Researcher: The target is an NADPH-dependent F420 reductase from Alphaproteobacteria, possibly a single domain of it: MQLGTTTSAAEAIAALVSGAFVVKAFNTIFAQHYAGDLKLDGQPLQTFVAADDETARDTVKTLAAEAGFEPVDAGPLSTARQLEPLGFLNIQFGYVLGKGTEIAPRWQFSA

The starting binder is a 93-residue minibinder: GLEEYDFFKNKGAIVFEYEDDERILILFPEDSNKPIIVVESYSNFSYELAEDLIDALRRLGYEVDGKSDAKILRDDDEGTVYVEVKGRRYRLN

Where does it sit?

Modeller: Binder residues 35 to 39, mostly strand 3, pair through backbone hydrogen bonds with the target strand from F21 to A25. On one side, binder helix 1 meets target F26, Y34, L63 and A67. On the other, binder loops and strands cover the target helix around A12 and I13. All structures and binding effects here are computed, and none has been tested experimentally.

Researcher: The first mutant has A to E at position 50, in helix 2, and Y to R at position 90, in strand 6. A50 grazes target L16, while Y90 lies against target T7, A12 and A15. What happens?

Modeller: Predicted binding is essentially unchanged. E50 leans on target L16 and R90 keeps only T7, so the ring's other contacts seem dispensable or compensated. The starting design remains the current lead.

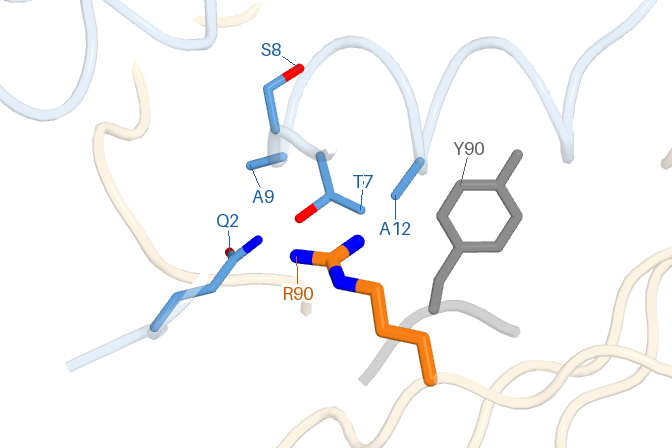
Y to R at position 90 near target T7, A9 and A12, with the old binder overlaid on the new pose; old side chains are gray, new ones orange and target residues blue. Each close-up shows one of several predicted models, with close polar atoms joined by dashes; the description keeps to bonds found in a majority of the models.

Researcher: What about I to V at position 24, in strand 2, with R to V at position 88, in strand 6? I24 brushes target I13, and R88 hydrogen-bonds to the target's T6 backbone near R81.

Modeller: The calculation is indifferent. Neither valine keeps hold of the target. Losing the hydrogen bond may be offset by removing a positive charge near target R81.

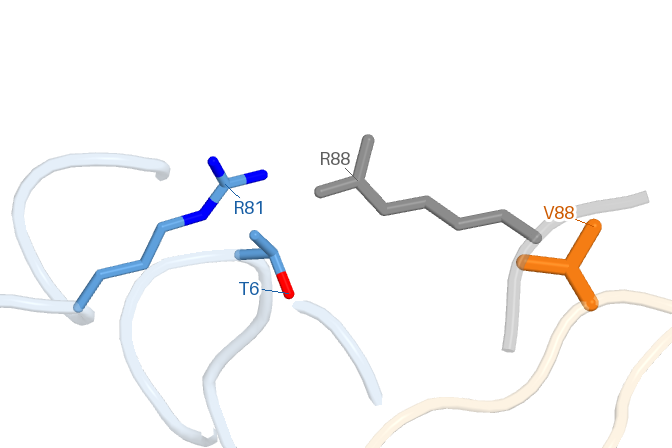
R to V at position 88, with target T6 and R81.

Researcher: In helix 1, E4 touches target Y34 and F7 touches target A67. Suppose we make E to D at position 4 and F to Y at position 7?

Modeller: Affinity is expected to stay about level. The shorter D4 lets go of target Y34, but Y7 reaches both Y34 and A67, perhaps an even trade.

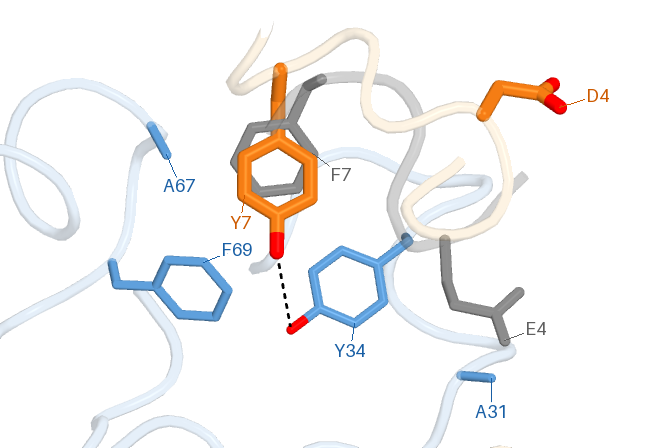
F to Y at position 7 and E to D at position 4, near target Y34 and A67.

Researcher: Next come I to Y at position 37, E to Q at 40, S to T at 41 and E to K at 63. Strand residue I37 contacts target V17 and A20. In the loops, E40 meets target F26, S41 bonds to K24 through backbone, and E63 skims G19.

Modeller: This is an equally good predicted binder. Y37 adds target V22, and the other substitutions preserve their contacts. The strand pairing survives, probably because it relies on backbone atoms.

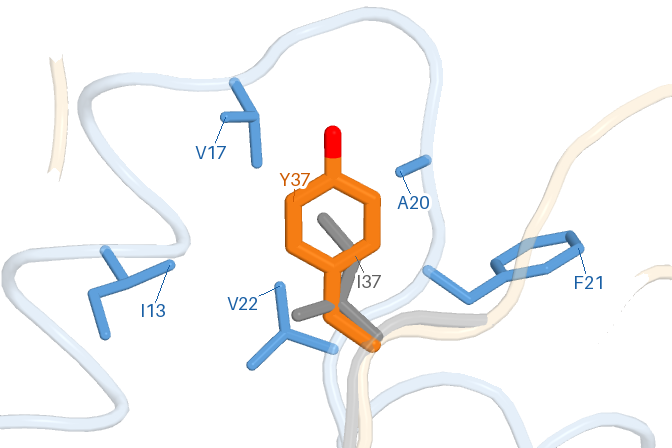
I to Y at position 37, beside target V17, A20 and V22.

Researcher: And F to L at position 7, with S to T at loop position 32? F7 rests on target A67, and S32 is just within reach of target F21.

Modeller: The prediction hardly moves. L7 trades target A67 for Y34, and T32 makes no lasting contact. Position 7 appears to accommodate different hydrophobic shapes.

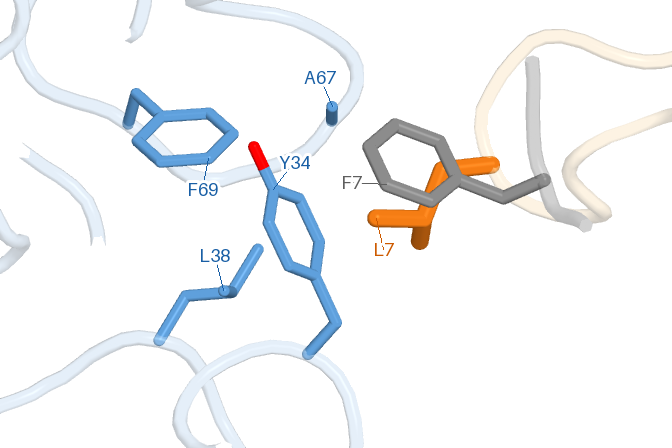
F to L at position 7, with target Y34, L38 and A67.

Researcher: Take these loop substitutions: K to R at position 34, P to A at 35, F to L at 45 and G to R at 66. K34 bonds to the target's S18 backbone and lies along G19 to F21. P35 pairs with target F21, F45 touches I13, and G66 grazes L16.

Modeller: They are strongly disfavored by the calculation, so the lead stands. No reliable bound arrangement emerges, leaving no contacts to interpret. Replacing proline and glycine could alter loop shape, but no single substitution can be blamed.

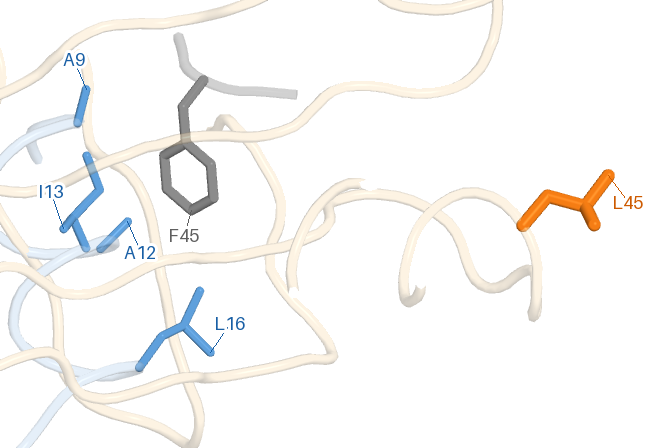
F to L at position 45 near target I13 and L16, with the mutant overlaid on the earlier design's pose.

Researcher: How about P to D at position 35, E to L at 40, E to K at 63 and R to E at 88? The old residues meet target A20 and F21, F26, G19, and T6, respectively.

Modeller: No real change in affinity is predicted. D35 loses target A20 but still pairs with F21, L40 stays against F26, K63 makes a backbone hydrogen bond with S18, and E88 disengages. Proline is apparently not essential at 35.

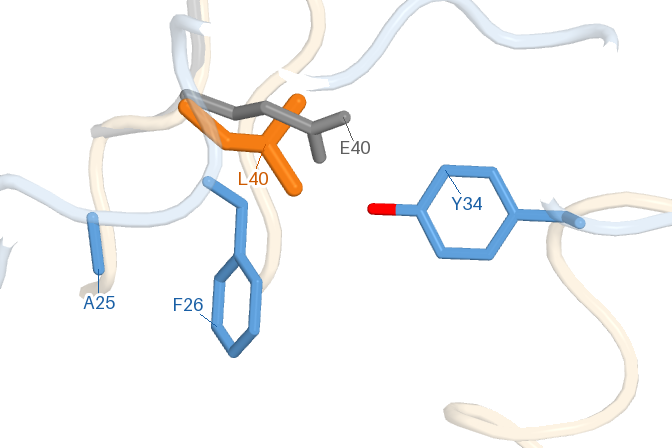
E to L at position 40, with target A25, F26 and Y34.

Researcher: Now E to D at position 4, F to V at 8, I to L at 37 and V to L at 39. E4 touches target Y34, and F8 touches F26 and L63. The paired strand residues reach target V17 and A20 from I37, and A10, I13 and K24 from V39.

Modeller: The calculation rates this alongside the current lead. D4 and V8 lose their contacts, L37 keeps its own, and L39 exchanges target K24 for V22. The intact, still hydrophobic strand may be what sustains the interface.

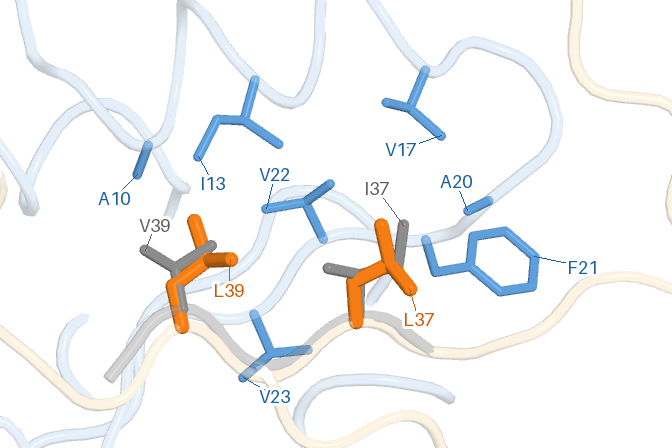
V to L at position 39 and I to L at position 37, near target I13, V17 and V22.

Researcher: What of S to D at position 41 and L to V at position 53? S41 has its backbone bond with target K24, and L53, in helix 2, brushes target I13.

Modeller: Predicted binding holds steady. V53 withdraws, while D41 retains the bond, which plausibly needs no particular side chain.

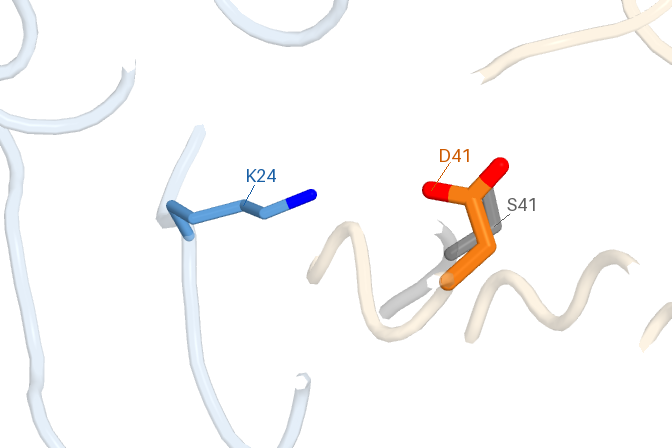
S to D at position 41, beside target K24.

Researcher: Consider F to I at position 45 and I to L at position 72. F45 sits against target I13, whereas I72, in strand 4, has no regular partner on the target.

Modeller: The pair is expected to enhance affinity and becomes the current lead. I45 keeps target I13, and L72 lightly meets L16. Aliphatic side chains may fit this nonpolar helix face better, though the contacts change too little to show which substitution matters.

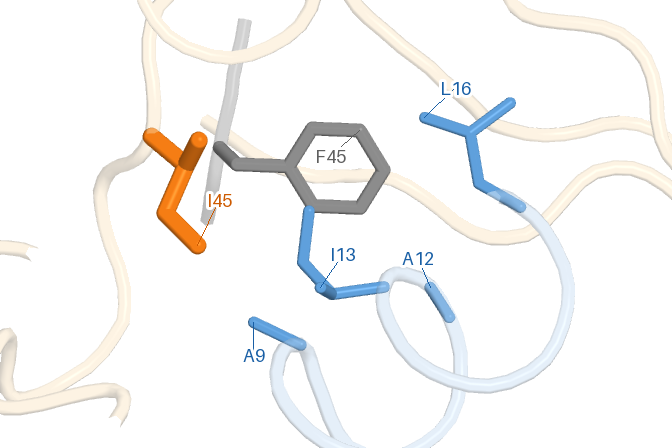
F to I at position 45, with target A9, I13 and L16.

Researcher: On that lead, what follows from F to I at position 7 and I to V at position 37? F7 contacts target A67, and I37 now contacts target A20 and V22.

Modeller: This is a better predicted binder, and both substitutions are carried forward. I7 shifts to target Y34, while V37 keeps only its backbone pairing. Binder Y42 gains a backbone hydrogen bond with target N27 and leaves G87. Valine suits strands and might let this one settle differently, but its effect is not isolated.

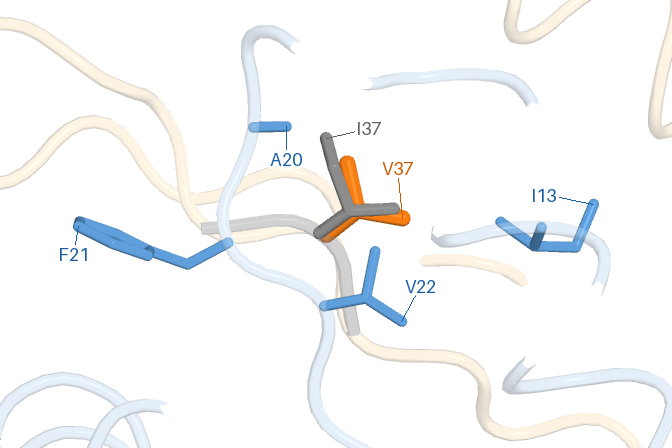
I to V at position 37, near target A20, F21 and V22.

Researcher: Then V to D at position 39 with S to D at position 41? V39 pairs with target V23 and A25 and touches I13 and K24, and S41 bonds to K24.

Modeller: That is predicted to impair binding severely, and is dropped. The backbone bonds persist and D39 even forms a salt bridge with target K24, but it lies near target E84 and hydrophobic I13. Binder I45 also loses target A9, and L92 loses I13. Since D41 was tolerated earlier, the likelier cause is a poorly hydrated charge at 39 facing a like charge.

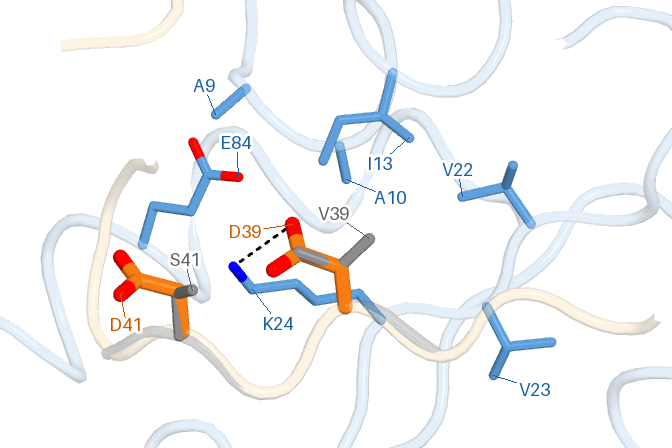
V to D at position 39 and S to D at position 41, with target I13, K24 and E84.

Researcher: Another mutant has L to G at position 57 and R to K at position 91. L57, in helix 2, contacts target V17. R91, in strand 6, skims target S8, A9 and A12.

Modeller: Affinity is expected to fall sharply, so neither is kept. Both new residues lose touch with the target, and binder L72 and L92 leave target L16 and I13. Glycine removes a hydrophobic side chain and tends to destabilize helices, which could loosen this whole face.

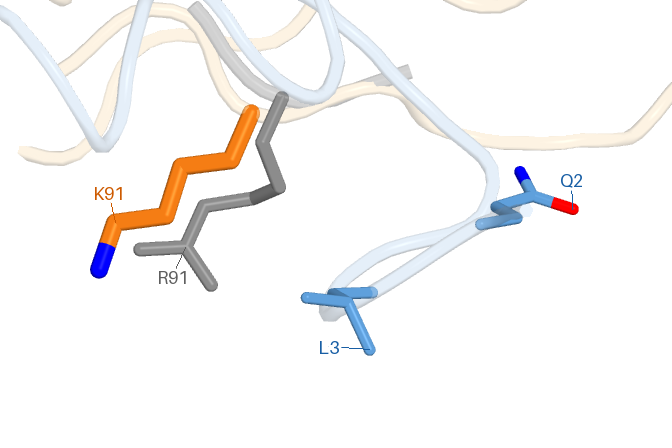
R to K at position 91, with target Q2 and L3.

Researcher: What about K to L at position 34 and V to I at position 83? K34 runs along target G19, A20 and F21, and V83, in strand 5, meets target A12 and L16.

Modeller: It is a much poorer predicted binder, and the lead stays. L34 loses target A20, while I83 keeps both partners. Binder Y42, L72 and L92 also lose contacts. Lysine may suit the exposed loop better, or the larger I83 may displace its neighbors.

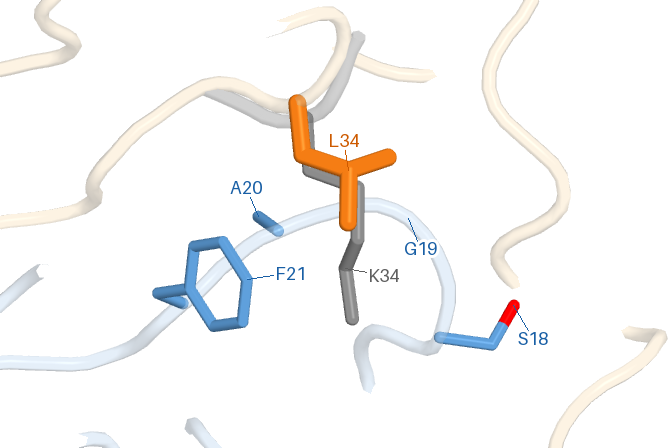
K to L at position 34, beside target G19, A20 and F21.

Researcher: And K to I at position 11, in helix 1, with S to V at position 41? K11 rests against target L63, and S41 bonds to target K24.

Modeller: The calculation heavily disfavors this mutant, which is set aside. I11 no longer reaches target L63. V41 keeps its bond, but binder Y42 loses the one with target N27. Lysine's reach may matter, or the loop may prefer a polar residue at 41, as threonine and aspartate were tolerated.

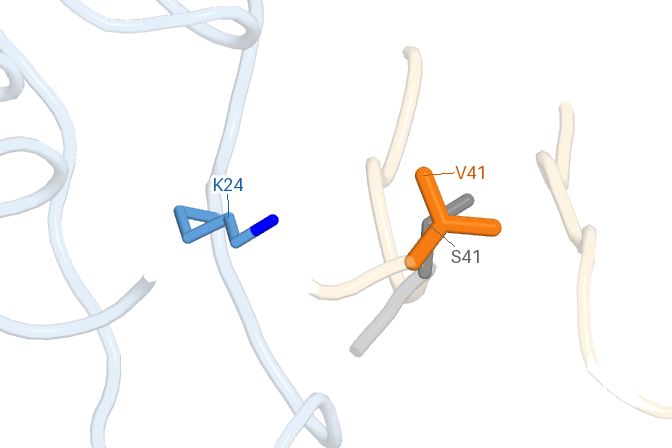
S to V at position 41, next to target K24.

Researcher: Next are G to S at position 1, I to F at 7, V to I at 38 and I to V at 54. G1 is away from the target. I7 touches target Y34, V38 in strand 3 touches F26, and I54 in helix 2 touches L16.

Modeller: Together they are predicted to improve binding, giving a new current lead. The restored F7 contacts target L63, E66 and A67, I38 adds V60 to F26, and binder K11 gains a salt bridge with E66. V54 keeps target L16, and S1 stays clear. Fuller coverage of the target helix around V60 and L63 is a plausible reason, though the credit cannot be divided.

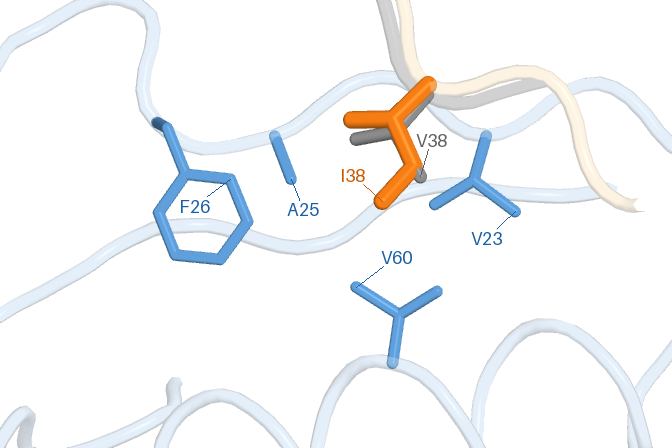
V to I at position 38, with target V23, F26 and V60.

Researcher: What about I to A at position 24 and D to N at position 55, in helix 2? Neither residue consistently touches the target in this lead.

Modeller: The calculation favors the pair, and it is carried forward. Neither new residue contacts the target, so the effect is presumably indirect. Binder D21 now meets target A31, Y42 bonds to A31's backbone, and E63 pairs with G19. Meanwhile binder V39, L53 and D65 lose contacts with target I13, V17 and S18. The contacts alone do not explain the gain.

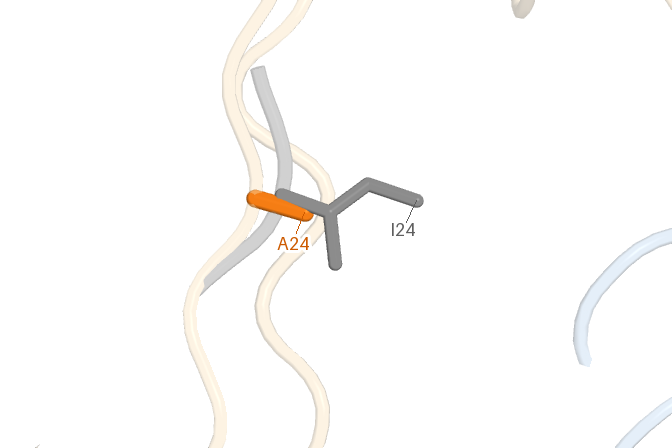
I to A at position 24, with no target residue close enough to draw.

Researcher: And K to M at position 34 with L to Y at position 57? K34 still lies along target G19 to F21, and L57 against target V17.

Modeller: This is expected to reduce affinity greatly. M34 preserves the contacts, and Y57 adds hydrogen bonds to the target's G19 and A20 backbone, but binder E63 loses its pairing with G19. The bulky ring may crowd that loop, or the lost lysine charge may matter.

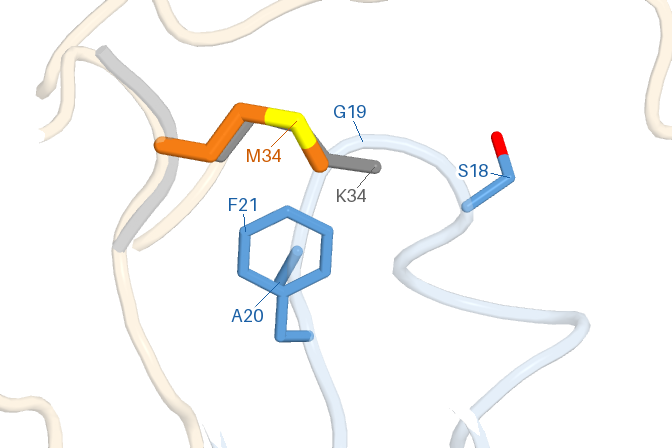
K to M at position 34, beside target G19, A20 and F21.

Researcher: Which design comes out best overall?

Modeller: The lead that gained A24 and N55, which also carries S1, V37, I38, I45, V54 and L72. It is a far better predicted binder than the start, with a confidently modelled interface: SLEEYDFFKNKGAIVFEYEDDERALILFPEDSNKPIVIVESYSNISYELAEDLVNALRRLGYEVDGKSDAKLLRDDDEGTVYVEVKGRRYRLN

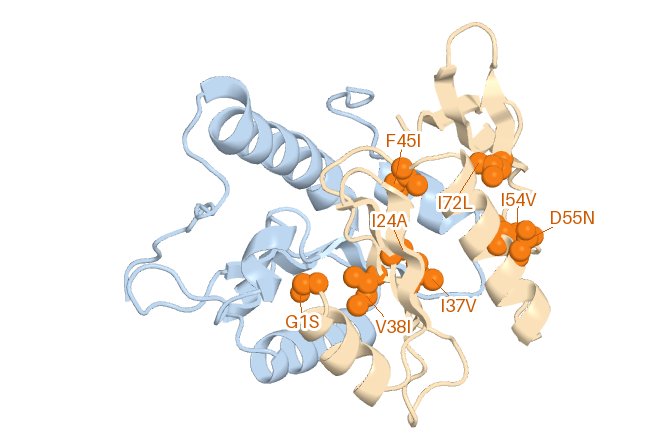
The final complex, with the target pale blue, the binder pale orange and side chains that differ from the start as orange spheres.

Researcher: What does this target want from a binder?

Modeller: The predictions favor a strand paired with target F21, V23 and A25, with hydrophobic side chains at binder positions 36 to 39. On one flank, binder F7, I38 and K11 cover target F26, V60, L63 and E66. On the other, aliphatic residues at 45, 54, 57, 72, 83 and 92 cover the target stretch from A9 to V17. Binder Y42 adds hydrogen bonds and aromatic contact around target N27 to A31, while positions 40 and 88 are permissive.

The predictions argue against a negative charge at 39, even with a salt bridge available. They also favor keeping K11, K34, L57 and a polar residue at 41, although each of these was changed only alongside other substitutions. Extra polar contacts alone do not ensure better predicted binding.